Client: The target is a lipoprotein with this sequence: MKHPLILLALGSTLALPALAESPKMMHGMAVDDHGMTLYTFDKDGKDTSTCAGPCADNWPPAVADSYDKASGDWGTITRSDGKKQWTHKGHPLYRWSMDKKPGDTNGEGFKGMWHTVKP

The starting minibinder is: SAELARSLIRQGREVASTASPKTSKEMLKLVPQLEKLQKQLAAEAKKFAASKKGKAKIEAKMDAIEDKMDVVMIKMFSLLFDVMFNPGNQ

Predicted starting complex, target first:
């Protein structure tokens, strides 16, 4: 009981920053951290996005924050605009702007080139 | 979503001036449809904000208009996609 307050002053405060979360597999399908469905685009290359400008307006990239770290099959790339984008096994990931809620897969098969992502 | 619709209207007009005659003709049908639906939605949103009764009916009508907008927007994006990635496919 001699110096309990001094021990609390050691609360020098090591509030560690929260680690950012990668996308995840939910019900056998890749989703973002809000549970929204993620898609790949067949015209992308390994670790390379070709969906920019108007394409990205309709298929917003799955943006990674500066603190997000690659882990396992989840990687990141830097887009031409400097934003980080999640990848799965080297495939850049996107949302579909016309999906309204978690579980929507309305982008599946669009133009035969956009696909939900399976493990 | 209102921002996406405005972007598609702008891009649709731009594509209509430079694309194949078939794509231009189809886009020129779709752009006015989306613009009309946007105006209808804005009018219903004003009714919703001013309404003391019947908000559920107004909300249902707004949802129906949004569903129609989604259909038109998907058609417009399909045309834009063909121009961006498959210009030889008509």
């Amino acid at each position: 009981m001699k110096h309990p307050l001094i021990l609390l002053a050691l609360g020098s405060t090591l509030a560690l920053p929260a680690l950012a979360e990668s996308p995840k597999m939910m019900h056998g399908m890749a989703v973002d951290d809000h549970g929204m469905t993620l898609y790949t685009f067949d015209k992308d290359g390994k670790d390379t996005s070709t969906c920019a400008g108007p394409c990205a307006d309709n298929w917003p990239p799955a943006v990674a924050d500066s603190y997000d770290k690659a882990s396992g099959d989840w990687g990141t790339i830097t887009r031409s605009d400097g934003k980080k984008q999640w990848t799965h096994k080297g495939h850049p990931l996107y949302r579909w702007s016309m999906d309204k809620k978690p579980g929507d897969t309305n982008g599946e098969g669009f133009k035969g080139m956009w696909h939900t992502v399976k493990p | 979503s209102a921002e996406l619709a405005r972007s598609l209207i702008r891009q649709g007009r731009e594509v209509a001036s430079t694309a194949s005659p078939k794509t231009s003709k189809e886009m020129l049908k779709l752009v006015p449809q989306l613009e009309k639906l946007q105006k209808q939605l804005a009018a219903e949103a004003k009714k919703f904000a001013a309404s003391k009764k019947g908000k559920a009916k107004i909300e249902a009508k707004m949802d129906a208009i949004e569903d129609k907008m989604d259909v038109v927007m998907i058609k417009m994006f399909s045309l834009l996609f063909d121009v961006m990635f498959n210009p030889g496919n008509q």

Consultant: All structures and binding effects discussed here are computed, not measured.

Client: The binder's Met84, on helix 3, rests against the target's Pro54 and Cys55. Does mutating methionine 84 to glutamine strengthen binding?

Consultant: Yes, predicted binding strengthens, and this design becomes the reference, the best so far and the basis for what follows. Gln84 hydrogen-bonds to the backbone of target Ala52 and Cys55, so its amide probably satisfies polar groups that methionine can only cover. Elsewhere, binder Gln11 gains a hydrogen bond to target Asn58, while binder Phe81 loses contact with target Trp114.

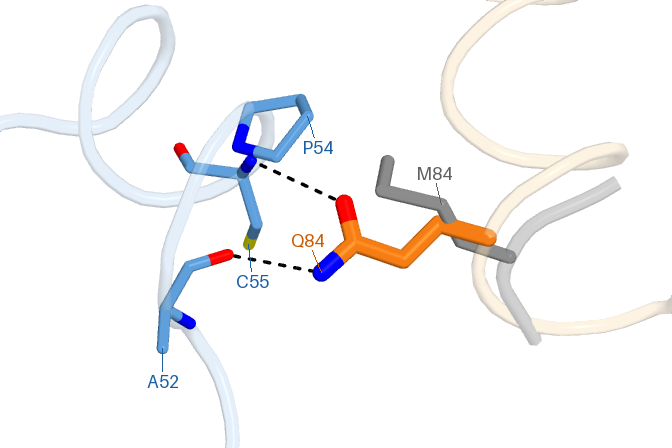
Methionine 84 to glutamine, with the old side chain gray, the new one orange, and target Ala52, Pro54 and Cys55 blue. Each close-up shows one of several predicted models, with close polar atoms joined by dashes; the text counts only contacts that most of the models share.

Client: On the same helix, Phe77 meets target Asn58, Trp96, Met98 and Phe110. Does phenylalanine 77 to tyrosine reduce affinity?

Consultant: No, predicted affinity stays about level, and the reference keeps phenylalanine. Tyrosine trades target Met98 for Trp59. Binder Gln11 exchanges its hydrogen bond for contact with target Pro54, and binder Asp70 leaves target Met98. The retained aromatic ring may be what matters.

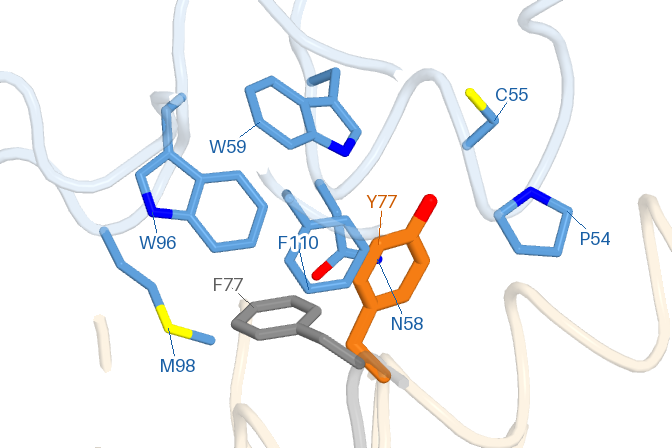
Phenylalanine 77 to tyrosine, among target Asn58, Trp59, Trp96, Met98 and Phe110.

Client: Binder Phe81 nestles among target Phe41, Phe110, Lys111 and Met113. Would you expect phenylalanine 81 to aspartate to loosen the hold?

Consultant: Yes, the predicted hold loosens greatly. No reliable bound arrangement emerges, so the new contacts are unknown. A short, charged side chain probably cannot fill this largely hydrophobic pocket, and burying it means stripping away water.

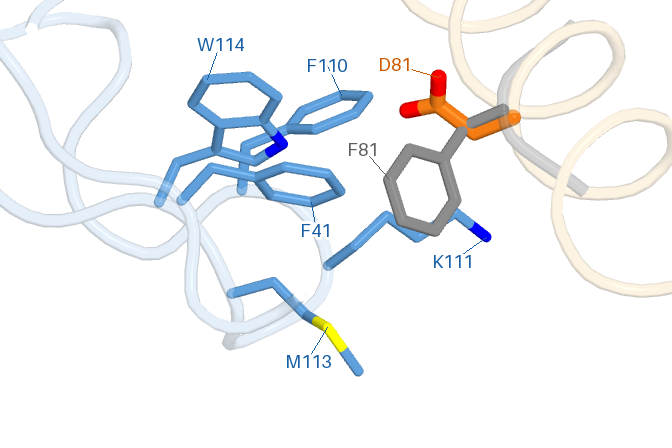
Phenylalanine 81 to aspartate, overlaid on the reference pose near target Phe41, Phe110, Lys111 and Met113.

Client: Gln11, on binder helix 1, hydrogen-bonds to target Asn58. Is glutamine 11 to phenylalanine better, worse or a tie?

Consultant: Worse, by prediction. The ring lies against target Pro54 but cannot make the hydrogen bond, a likely reason for the decline. Binder Phe81 regains target Trp114, while binder Leu4 loses target Ser97.

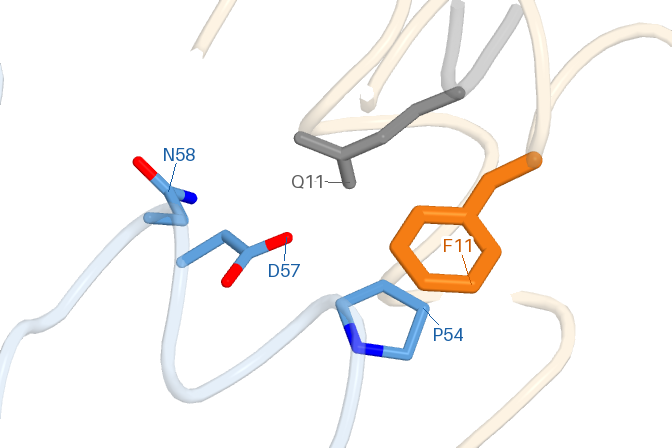
Glutamine 11 to phenylalanine, beside target Pro54, Asp57 and Asn58.

Client: Phe85, on binder helix 3, touches target Phe41, Lys43 and Cys55. Which direction does binding move with phenylalanine 85 to tryptophan?

Consultant: Downward, in the model. Tryptophan keeps target Phe41 and Lys43 and reaches Thr50 instead of Cys55. Binder Gln84 loses both backbone hydrogen bonds, suggesting that the larger ring displaces its neighbor.

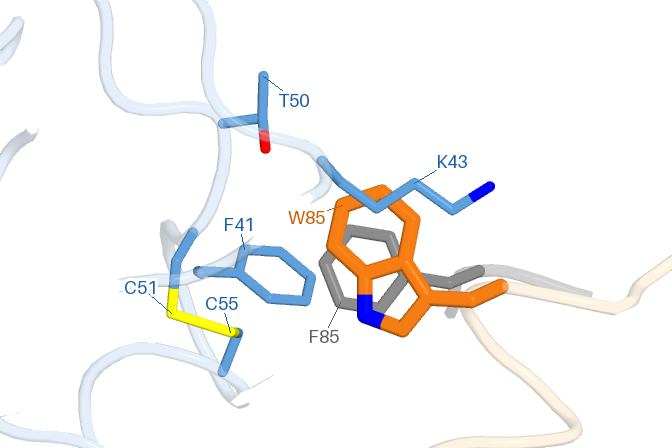
Phenylalanine 85 to tryptophan, near target Phe41, Lys43, Thr50 and Cys55.

Client: Starting from those same phenylalanine contacts, what's the binding outcome of phenylalanine 85 to aspartate?

Consultant: A large predicted reduction. Aspartate retains only target Cys55. The binder also loses hydrogen bonds from Gln11 to target Asn58 and from Gln84 to target Ala52, along with Ile74's contact with target Met98. The ring seems to help seat the wider interface.

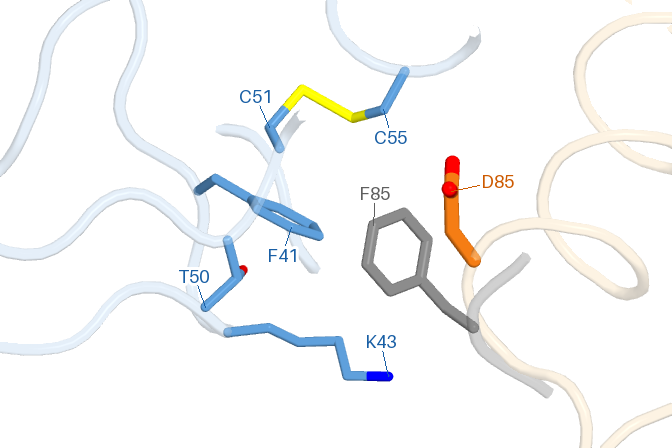
Phenylalanine 85 to aspartate, near target Phe41, Lys43 and Cys55.

Client: Leu80, on binder helix 3, only grazes target Asn58. Does leucine 80 to isoleucine strengthen binding?

Consultant: Yes, modelled binding strengthens, and the new reference carries both Ile80 and Gln84. Isoleucine merely brushes target Pro54 and Asn58, so the contacts do not readily explain the gain. Branching nearer the backbone may fit this spot better.

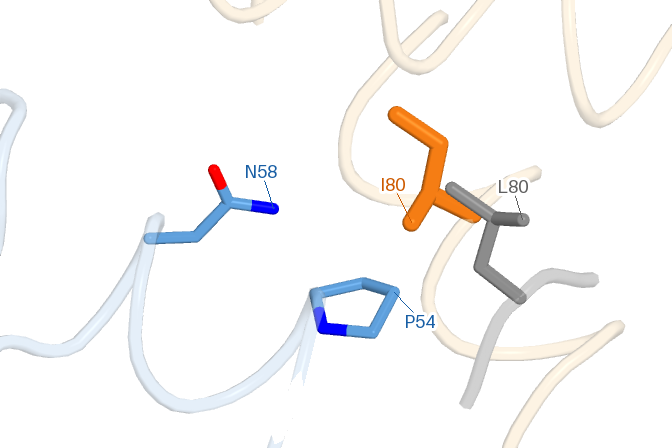
Leucine 80 to isoleucine, beside target Pro54 and Asn58.

Client: Asp63, earlier on that helix, has no lasting contact with the target. Does aspartate 63 to tyrosine reduce affinity?

Consultant: No, computed affinity is about the same, and the reference stands. Tyrosine finds no steady partner either, so its ring presumably adds nothing to the interface.

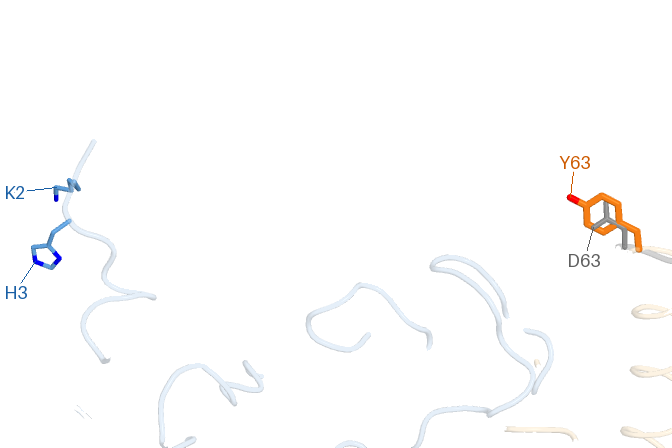
Aspartate 63 to tyrosine, with target Lys2 and His3.

Client: Binder Met62 also lacks a consistent target contact. Would you expect methionine 62 to serine to loosen the hold?

Consultant: No, the expected hold is essentially unchanged, and methionine stays. Serine likewise makes no regular contact, so shortening the side chain probably removes nothing the target relies on.

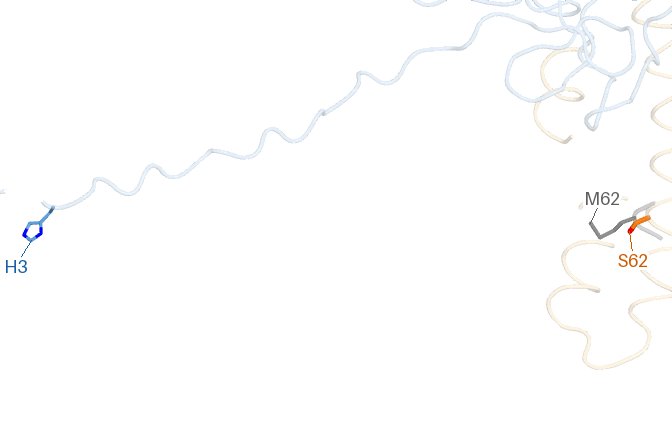
Methionine 62 to serine, with target His3.

Client: Back to binder Phe81, against target Phe41, Phe110, Lys111 and Met113. Is phenylalanine 81 to glutamate better, worse or a tie?

Consultant: Predicted binding is worse. Glutamate keeps target Lys111 and hydrogen-bonds to Trp114, but loses the three hydrophobic partners. Binder Phe85 picks up target Thr50. Glutamate's longer reach may make it less damaging than aspartate, yet neither acid replaces the ring.

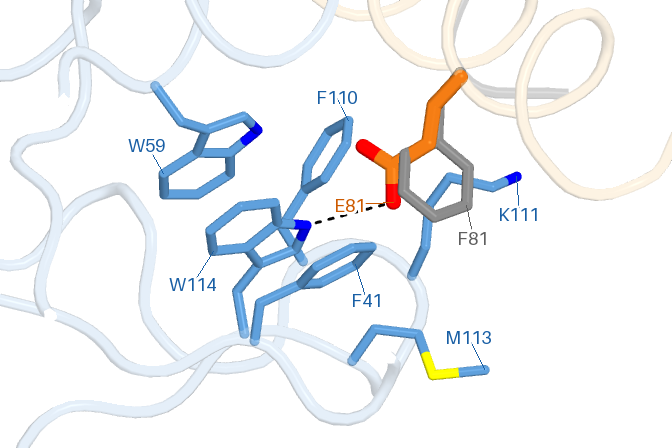
Phenylalanine 81 to glutamate, among target Phe41, Phe110, Lys111, Met113 and Trp114.

Client: Glu66, on binder helix 3, has no stable partner on the target. Which direction does binding move with glutamate 66 to aspartate?

Consultant: The prediction stays flat, so the reference keeps glutamate. Aspartate preserves the charge and is similarly unengaged, which likely explains the tie.

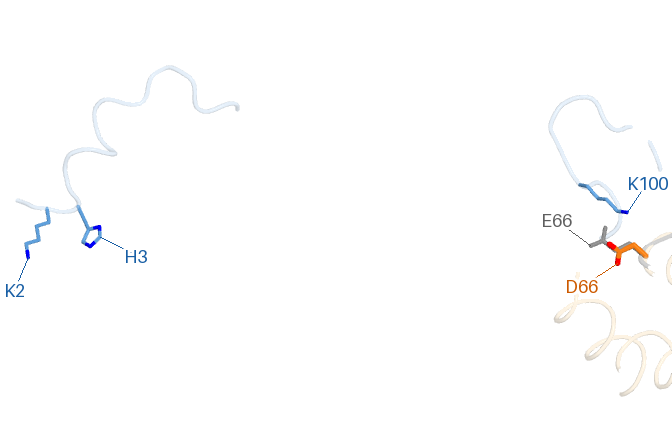
Glutamate 66 to aspartate, with target Lys2, His3 and Lys100.

Client: Asp82, on the same helix, forms a salt bridge with target Lys111. What's the binding outcome of aspartate 82 to glutamine?

Consultant: A large reduction is predicted, with no dependable placement of the binder. Glutamine is polar but neutral, so losing the charge pair is the probable cause.

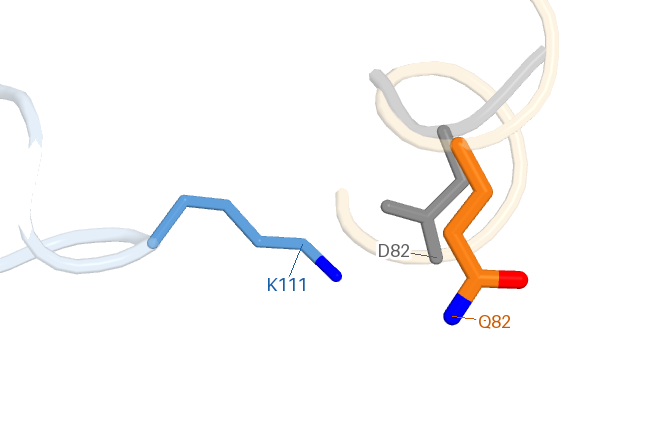
Aspartate 82 to glutamine, overlaid on the reference pose beside target Lys111.

Client: Returning to the binder's unengaged Asp63, does aspartate 63 to leucine strengthen binding?

Consultant: No, computed binding stays about the same. Leucine makes no persistent contact, and a hydrophobic side chain presumably offers little without a surface to cover.

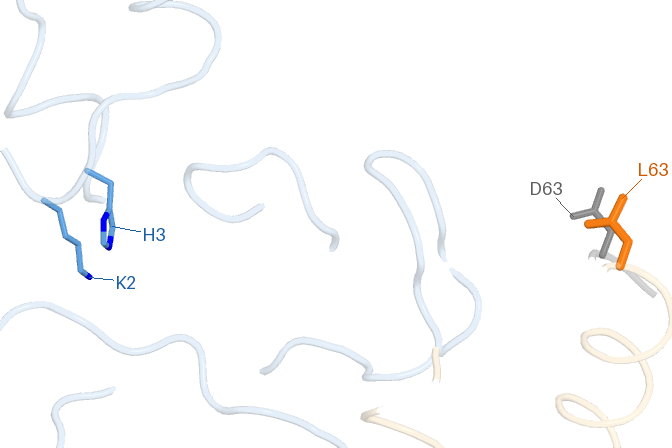
Aspartate 63 to leucine, with target Lys2 and His3.

Client: The reference's Gln11 still hydrogen-bonds to target Asn58. Does glutamine 11 to threonine reduce affinity?

Consultant: Yes, it reduces predicted affinity. Threonine touches target Pro54 instead, and binder Phe85 gains target Thr50. Although polar, threonine is probably too short to reach Asn58. As with phenylalanine here, contact with the proline does not seem to compensate.

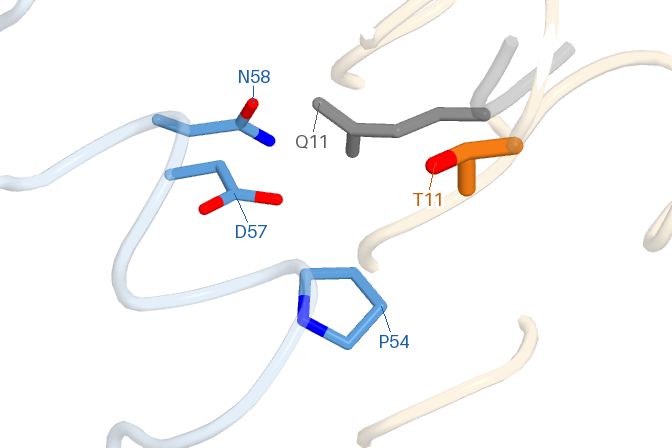
Glutamine 11 to threonine, beside target Pro54, Asp57 and Asn58.

Client: Consider again binder Asp82, paired with target Lys111. Would you expect aspartate 82 to serine to loosen the hold?

Consultant: Yes, the modelled hold loosens sharply, and the complex is too uncertain to assign contacts. Both a smaller and a larger neutral residue fare badly here, which points to charge as the important property.

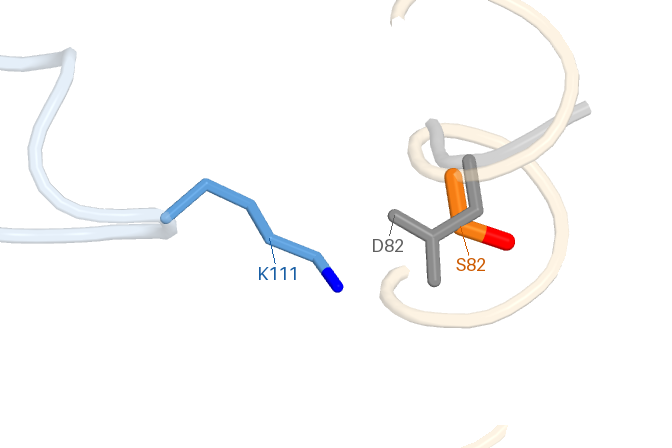
Aspartate 82 to serine, overlaid on the reference pose beside target Lys111.

Client: Binder Asp63 remains without a steady target partner. Is aspartate 63 to glutamine better, worse or a tie?

Consultant: A predicted tie. Glutamine forms no lasting contact either. Aromatic, aliphatic and polar replacements all behave alike, suggesting that this position lies outside the working interface.

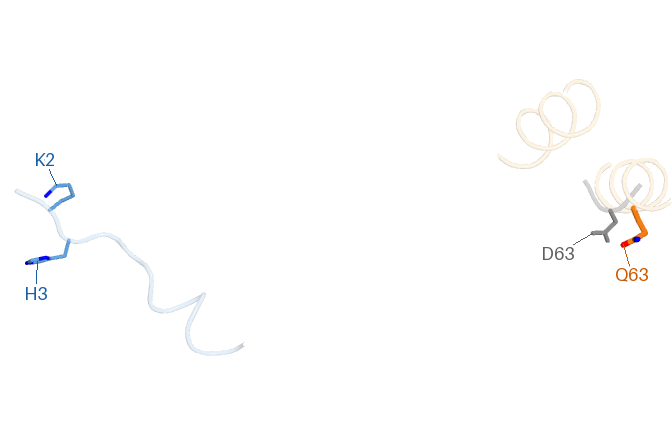
Aspartate 63 to glutamine, with target Lys2 and His3.

Client: Which design comes out best overall?

Consultant: The one combining methionine 84 to glutamine with leucine 80 to isoleucine. It is predicted to bind far better than the start, with a confidently modelled interface. Its sequence is: SAELARSLIRQGREVASTASPKTSKEMLKLVPQLEKLQKQLAAEAKKFAASKKGKAKIEAKMDAIEDKMDVVMIKMFSLIFDVQFNPGNQ

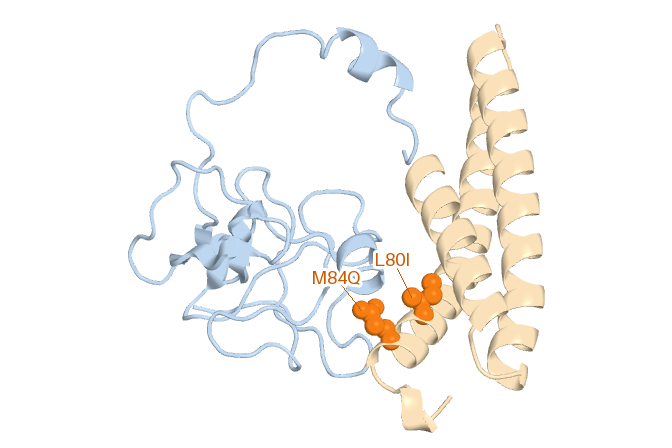
The whole final complex, with the target pale blue, the binder pale orange, and the mutated Ile80 and Gln84 side chains as orange spheres.

Client: What does this target want from a binder?

Consultant: The predictions favor a helix presenting aromatic rings flanked by well-placed polar groups. On the binder, phenylalanine suits position 81, against target Phe41, Phe110 and Met113, and position 85, against target Phe41, Lys43 and Cys55. Position 77 accepts phenylalanine or tyrosine, and isoleucine is preferred to leucine at 80.

Around those rings, they favor binder Asp82 for pairing with target Lys111, Gln84 for bonding to the target backbone, and Gln11 for reaching target Asn58. Binder Leu4, Asp70, Met73 and Ile74 surround target Met98, while Asp70 also pairs with target Lys100 and binder Ser78 hydrogen-bonds to target Lys111, though no mutation tests these positions.

The predictions argue against acids at binder positions 81 and 85, tryptophan at 85, neutral replacements at 82, and giving up the hydrogen bond at 11. The mutations tried at 62, 63 and 66 make little predicted difference.